# Swapping side chains on a nanobody against an MgtE domain protein

The target is a magnesium transporter MgtE intracellular domain-containing protein from Nocardioidaceae.

Target sequence: MTALTSALEITKLAHEMHVDEAELAFLATTSPDDLRDLRGIVSHAMFSRHESRVKGLAAVSKKLPAAVTAKIAEIAMGPMLSARVAAVMEPADAAKLAGHLNPEFLAELSVHLDPSRVEGIIAKLDDALVVDVGRRLMAQGHLLTLARFTGVVGAETSLKVVDGASGSDILQLALFIDELSVIDPILAGLPDETVTELAAATDEHDEAAEALLATLTEDSRARIASLT

Starting nanobody, numbered sequentially: QVQLQESGGGLVQPGGSLRLSCAASGFTFSSYMMYWVRQAPEKGLEWVSTIYKDPDWTYYKDSVKGRFTVSRDNAKNTLYLQMNSLKPEDAAQYYCARNAGWDGLRLYRGQGTQVTVSS

A model of the two together, with the target as the first chain:
């Protein structure tokens, strides 16, 4: 799996650890791929530490109507604990519960999810709900969270999420994407005006933008070049 | 250099109104989504509102929807936030922001402008 730059991976790691990026400056000489591997280990360790406690909460939620469980999540549990409980629920139960949650709460909750652990839940959600939550995250500037989900939701859903966004903002999102193979289909679906804006924005970035362009297909690079 | 300068804050009574302005320079303002965020004492940054490059595309935190209106004048490189029906919980330092992306600056923002709601 290819990581673009050490700087981008340090930003992603600091975000997932909830620490100041400066506290991780000692990692600056570590390779991008090693930082990506470290990020995976940290994410797994953080999830595993709390698993037994949250399984108990998930078991209790099965005994309640989904509307009641949703209200308890919003009022008493909050977005972080709710995200951890969702990750251990049966996907069908979690998807039904998501339909009763306030979309703003779902967006807040999504910041705390590991996409790989909730892929089964997302697959069972109504596409309109996924798009609504994604658009809220885009509008709120949660680009790191969105980027982590692009591989799970795929290019069609991602295009609906970024609808109306400028190519400049989409480039910033694209620089954080973990599953790089999704980027070419997304670019193919963007209007020429948006790709023109994206191409212009690459001049404001350095090593990261060059690394991203190098991962693209010939067709995508040719389209970007033709629109400059 | 991306530069953002907020103004228009002040002291108001509950139910009052303020209009915040943000002057932007150092980037192509008309090409970027712009944000209002706020920070109350001893709290983290809270997202308030966003406007896309197309000014008809606006988003609001649920607690301010219907009371706050974000707008932009791309010809003047200026972002605005009209705040009506202000409540004590709206008191905060308000920042105009642009998403900074990956370069270690998560958000370009100015020094902010203080909004105080006395009751």

Every verdict on binding here comes from evaluating the interface of a predicted structure, so structures and outcomes alike are computed rather than measured.

## CDR2 and the patch around target A139

Should we expect the nanobody swaps S31K and Y59D to leave binding intact, or change it? The prediction is a large change for the worse. In the starting binder, S31 in CDR1 grazes target S166, and Y59 in CDR2 rests against target A139. The variant cannot be placed reliably on the target. Putting a carboxylate where a ring covered alanine may be costly, though either swap could be responsible.

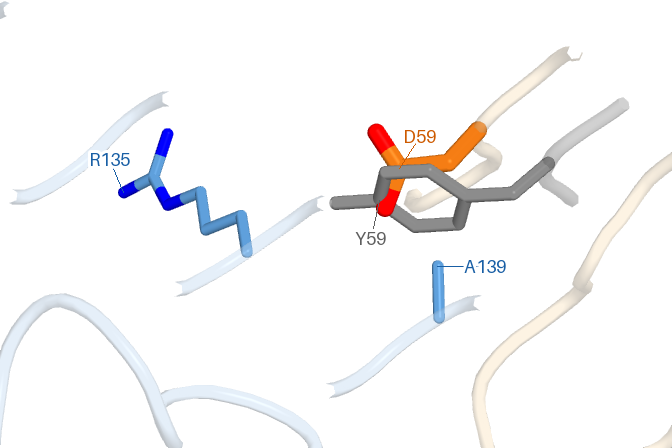
Binder swap Y59D near target R135 and A139, with the old side chain gray, the new one orange and target residues blue. The close-ups each come from a single predicted structure, whose polar contacts are dashed; only those that persist from model to model count as bonds in the text.

Do T50N and N99Y tend to improve binding or spoil it? They are predicted to spoil it badly. Binder T50 sits against target A139 and hydrogen-bonds to its backbone, while N99 in CDR3 brushes target L143 and Q172. No dependable binding arrangement emerges after the swaps. Asparagine may miss threonine's bonding geometry, or tyrosine may be too bulky.

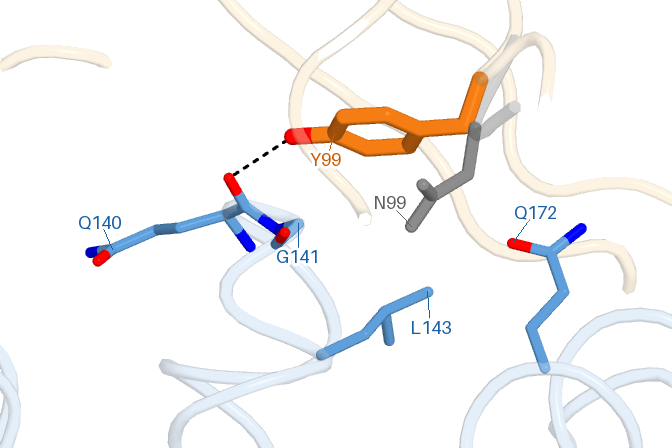
Binder swap N99Y beside target Q140, G141, L143 and Q172.

Do Y52W and R98Y give the target a stronger partner than the running best, still the starting design? No, the modelled partner is weaker. In CDR2, Y52 covers target A139, G164 and A165. Tryptophan reaches target R135, M138 and D163 but leaves A139, and binder D62 loses its backbone hydrogen bond to target E104. Binder position 98 makes no lasting contact either way, so the larger ring may simply fit less well.

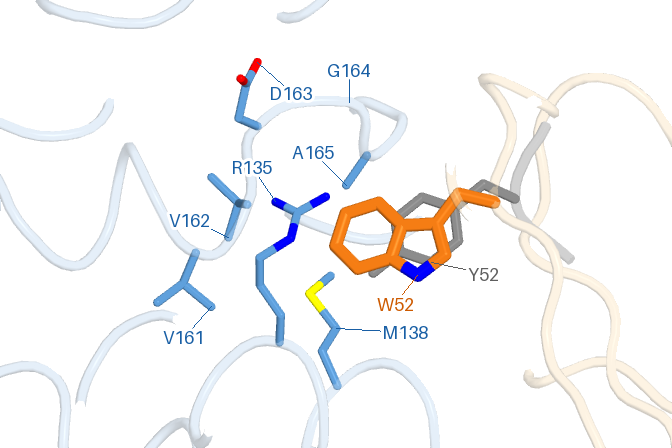
Binder swap Y52W among target R135, M138 and V161 through A165.

## CDR3 and the CDR2 aromatics

Do W102F and L105P leave the nanobody binding better or worse than the running best? Better, by prediction, and both CDR3 swaps carry forward. Binder W102 lay against target L8, L175 and D206, whereas F102 finds no regular partner. P105 settles on target T11, a contact leucine lacked. Binder R98 gains a salt bridge to target E204, while binder K61 loses one to target E104. Proline may usefully constrain the loop, but this round cannot separate the two swaps.

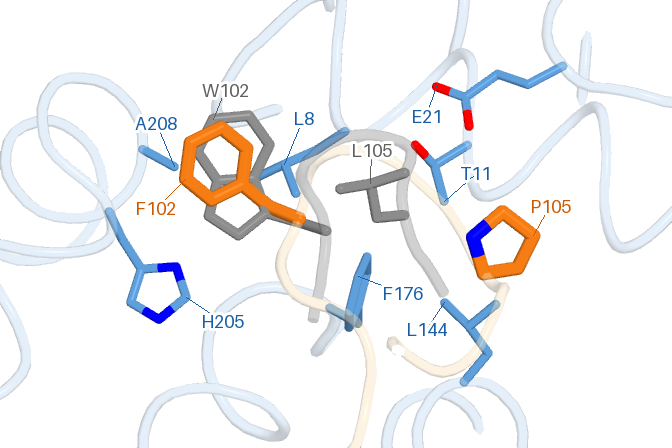
Binder swaps W102F and L105P, with target residues including L8, T11 and F176.

Is binding likely to survive Y52E and D103K unchanged? No, computed binding becomes far worse. The binder gives up the ring covering target A139, G164 and A165, and the complex has no trustworthy arrangement. Binder D103 had no stable contact to lose, so a plausible cause is charged glutamate facing a patch of small, uncharged residues.

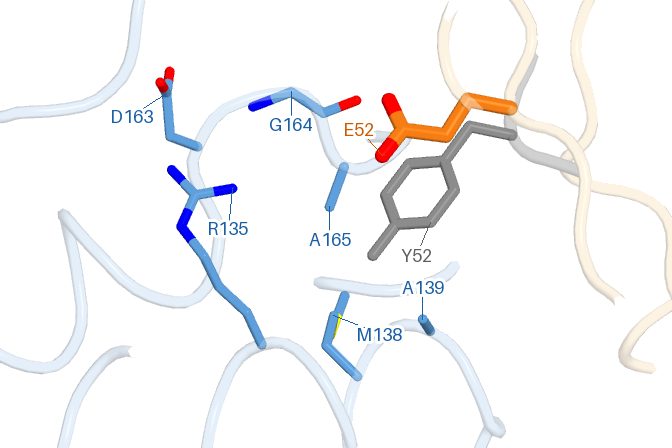
Binder swap Y52E, with target residues including A139, G164 and A165.

Would R98S and D103N improve binding or spoil it? They seem to do neither in the prediction, and the running best stays. Serine removes binder R98's salt bridge to target E204, and binder position 103 remains unengaged. The nanobody also moves, with its K53 leaving target S166. That salt bridge therefore looks dispensable.

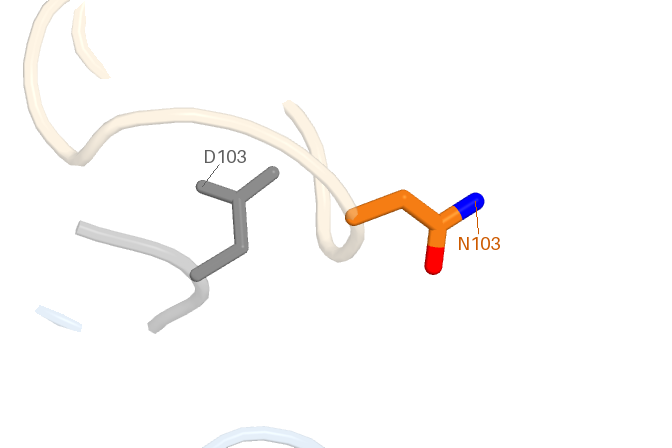
Binder swap D103N, with the old binder laid onto the new pose and no target residue close enough to draw.

Does the target get a stronger partner from W57T and F102W? Yes, a stronger one is predicted, and it becomes the running best. In CDR2, W57 leaned on target D163 and G164, while the smaller threonine only skims target R135. Nearby, binder Y59 gains a hydrogen bond to that arginine, perhaps because there is more room. The restored binder W102 makes no consistent contact, though its contribution cannot be excluded.

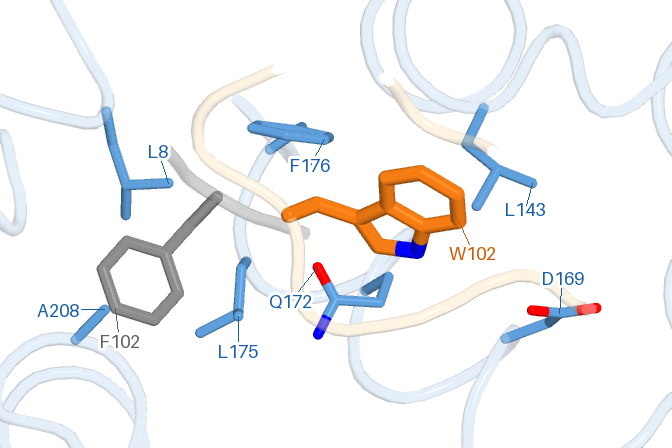
Binder swap F102W, with target residues including L8, Q172, L175 and F176.

Is binding better or worse with Y52S and G104N? Much worse, as modelled. Binder S52 holds none of tyrosine's contacts, the nanobody repositions, and its Y59 loses the bond to target R135. In CDR3, N104 adds a hydrogen bond to target Q172 where glycine was unengaged. That bond apparently cannot make up for the losses around CDR2.

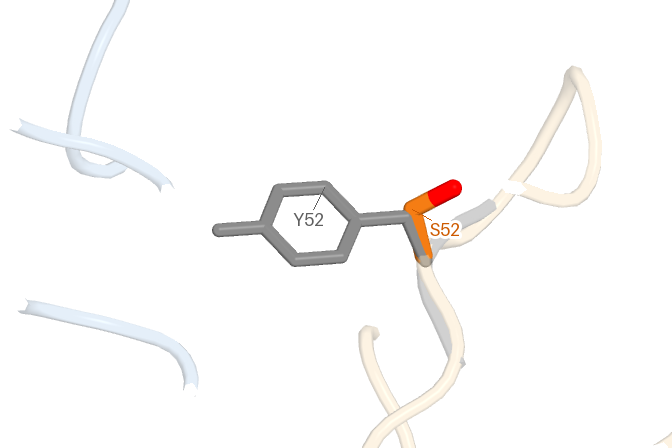
Binder swap Y52S, with the old binder overlaid on the new pose and no target residue near enough to show.

## Where CDR1 and CDR2 meet the target

Should M33L and T50Q leave binding intact, or change it? They are expected to change it greatly, for the worse. Binder M33 touches target A165, and leucine keeps that contact while adding packing and a backbone hydrogen bond with target G164. Binder Q50 still meets target A139 but no longer bonds to its backbone. The nanobody shifts, and its Y52 leaves target A139 and G164. Glutamine may be too long for the space threonine occupies.

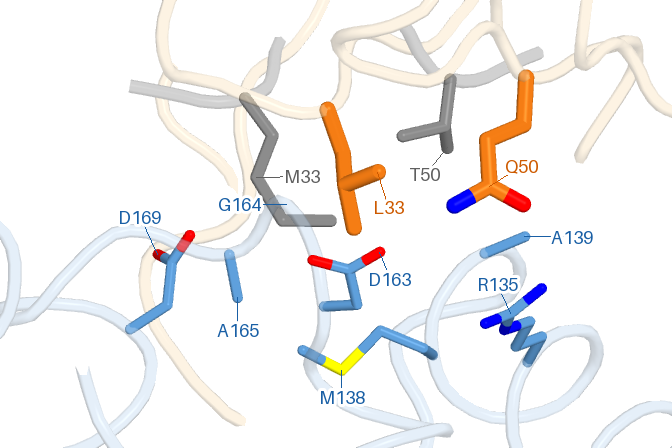
Binder swaps M33L and T50Q, with target residues including A139, G164 and A165.

Do Y32S and Y59K tend to help binding or harm it? They harm predicted binding. In CDR1, Y32 lies against target S168, whereas serine just grazes target S166. Binder K59 still reaches target A139 but loses the hydrogen bond to target R135, an unsuitable partner for another positive side chain. Binder K61 regains its salt bridge to target E104, yet binder Y52 slips off A139.

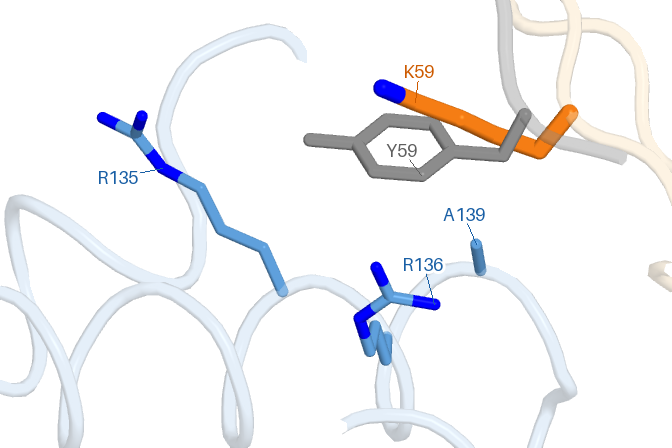
Binder swap Y59K beside target R135, R136 and A139.

Could Y32T and D103G make a stronger partner than the running best? No, the calculation gives a weaker one. Binder T32 trades tyrosine's contact with target S168 for a faint touch on S166, and binder position 103 stays unengaged. Again, binder Y52 and K53 lose target A139 and S166 respectively. This happens with binder Y59 unchanged, suggesting that the ring at 32 helps seat CDR2.

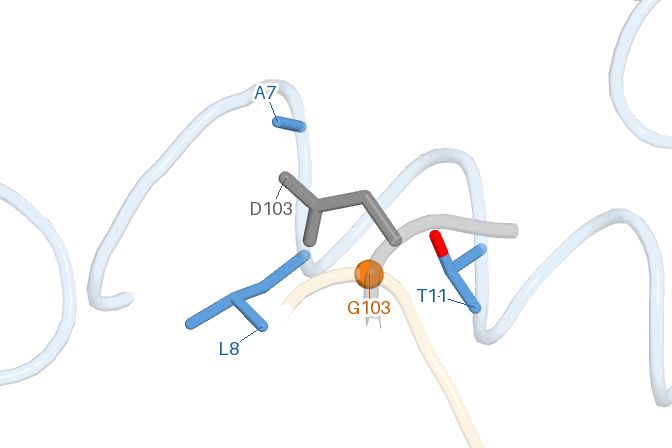
Binder swap D103G near target A7, L8 and T11.

Do Y32L and Y59P leave binding better or worse? Worse, according to the prediction. Binder L32 only brushes target S168, so a hydrophobic side chain alone seems a poor substitute for tyrosine. Binder P59 touches target A139 but has no hydroxyl to offer target R135. Framework W47 gains a hydrogen bond to the backbone of A139, while binder T50 and Y52 stop packing against that alanine.

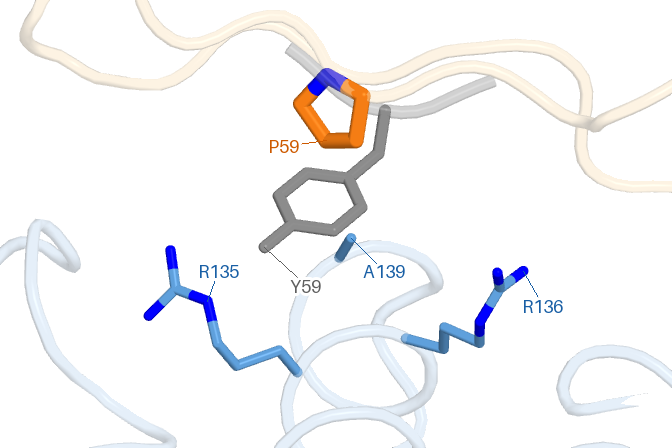
Binder swap Y59P beside target R135, R136 and A139.

## The target's leucine patch and acidic side chains

Should we expect W102P and D103K to preserve binding or alter it? They alter modelled binding for the worse. Neither binder position holds the target consistently in the running best. P102 now nestles against target L8, L175 and F176, and K103 skims target D206. These added contacts do not explain the decline.

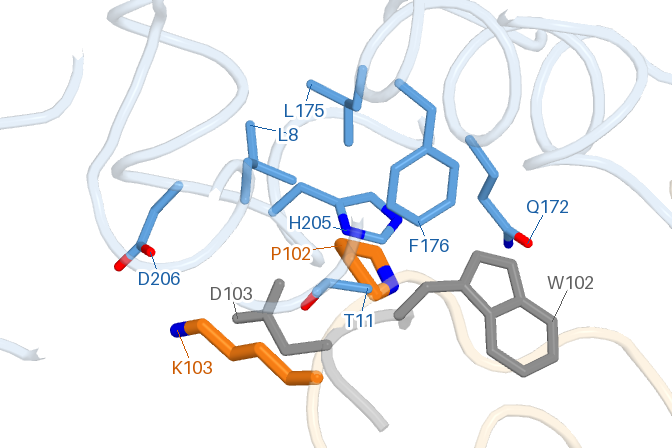
Binder swaps W102P and D103K, with target residues including L8, L175, F176 and D206.

Do Y35E and K53D improve binding or spoil it? They spoil it severely in the prediction. Binder Y35 hydrogen-bonds to target D169, and binder K53 contacts target S166 and forms a salt bridge with target E197. The variant finds no convincing placement. Both swaps put a negative charge opposite an acidic residue, making repulsion a likely cause.

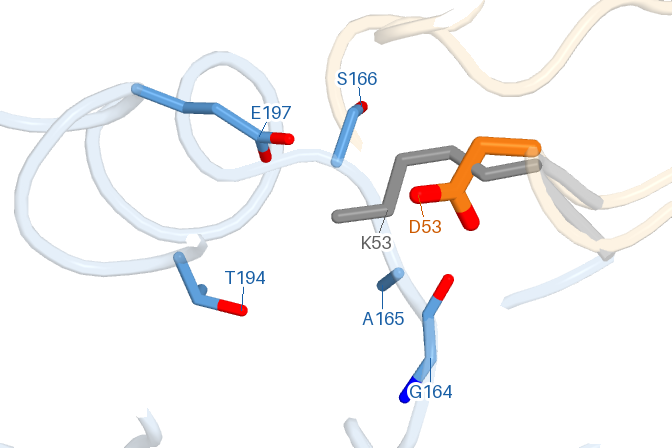
Binder swap K53D, with the variant laid onto the earlier design's pose near target S166, T194 and E197.

## The whole interface

The overall best design comes from the W57T and F102W round. With tryptophan back at 102, it differs from the start only by W57T and L105P, and its predicted binding is far better.

Final sequence: QVQLQESGGGLVQPGGSLRLSCAASGFTFSSYMMYWVRQAPEKGLEWVSTIYKDPDTTYYKDSVKGRFTVSRDNAKNTLYLQMNSLKPEDAAQYYCARNAGWDGPRLYRGQGTQVTVSS

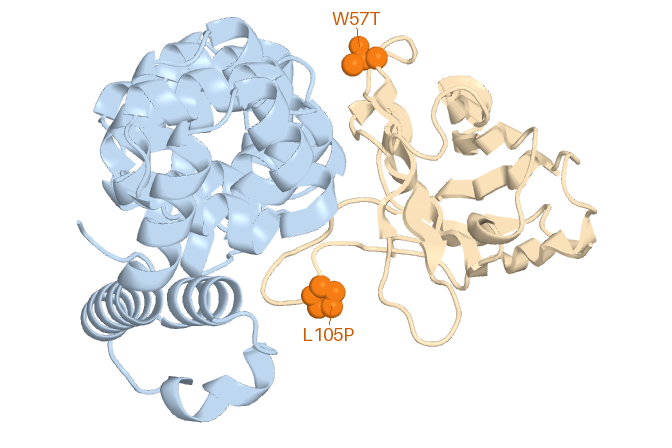
The final complex, with the target pale blue, the binder pale orange and side chains that differ from the start as orange spheres.

The predictions favor a binder that surrounds target A139 with a short hydrogen-bonding threonine at 50 and tyrosines at 52 and 59. Binder Y52 also covers target G164 and A165, while binder Y59 bonds to target R135. Alongside them, the favored design sets Y32 against target S168, offers target D169 neutral hydrogen-bond donors through Y35 and N99, and pairs positive K53 with target E197. It also carries a small threonine at 57 and proline at 105.

Because the swaps come in pairs, these individual preferences are inferences. The predictions argue against acidic residues at binder positions 35, 52, 53 and 59, against amides at 50, and against replacing the interface tyrosines. Extra CDR3 contacts appear to be worth less than keeping CDR1 and CDR2 seated.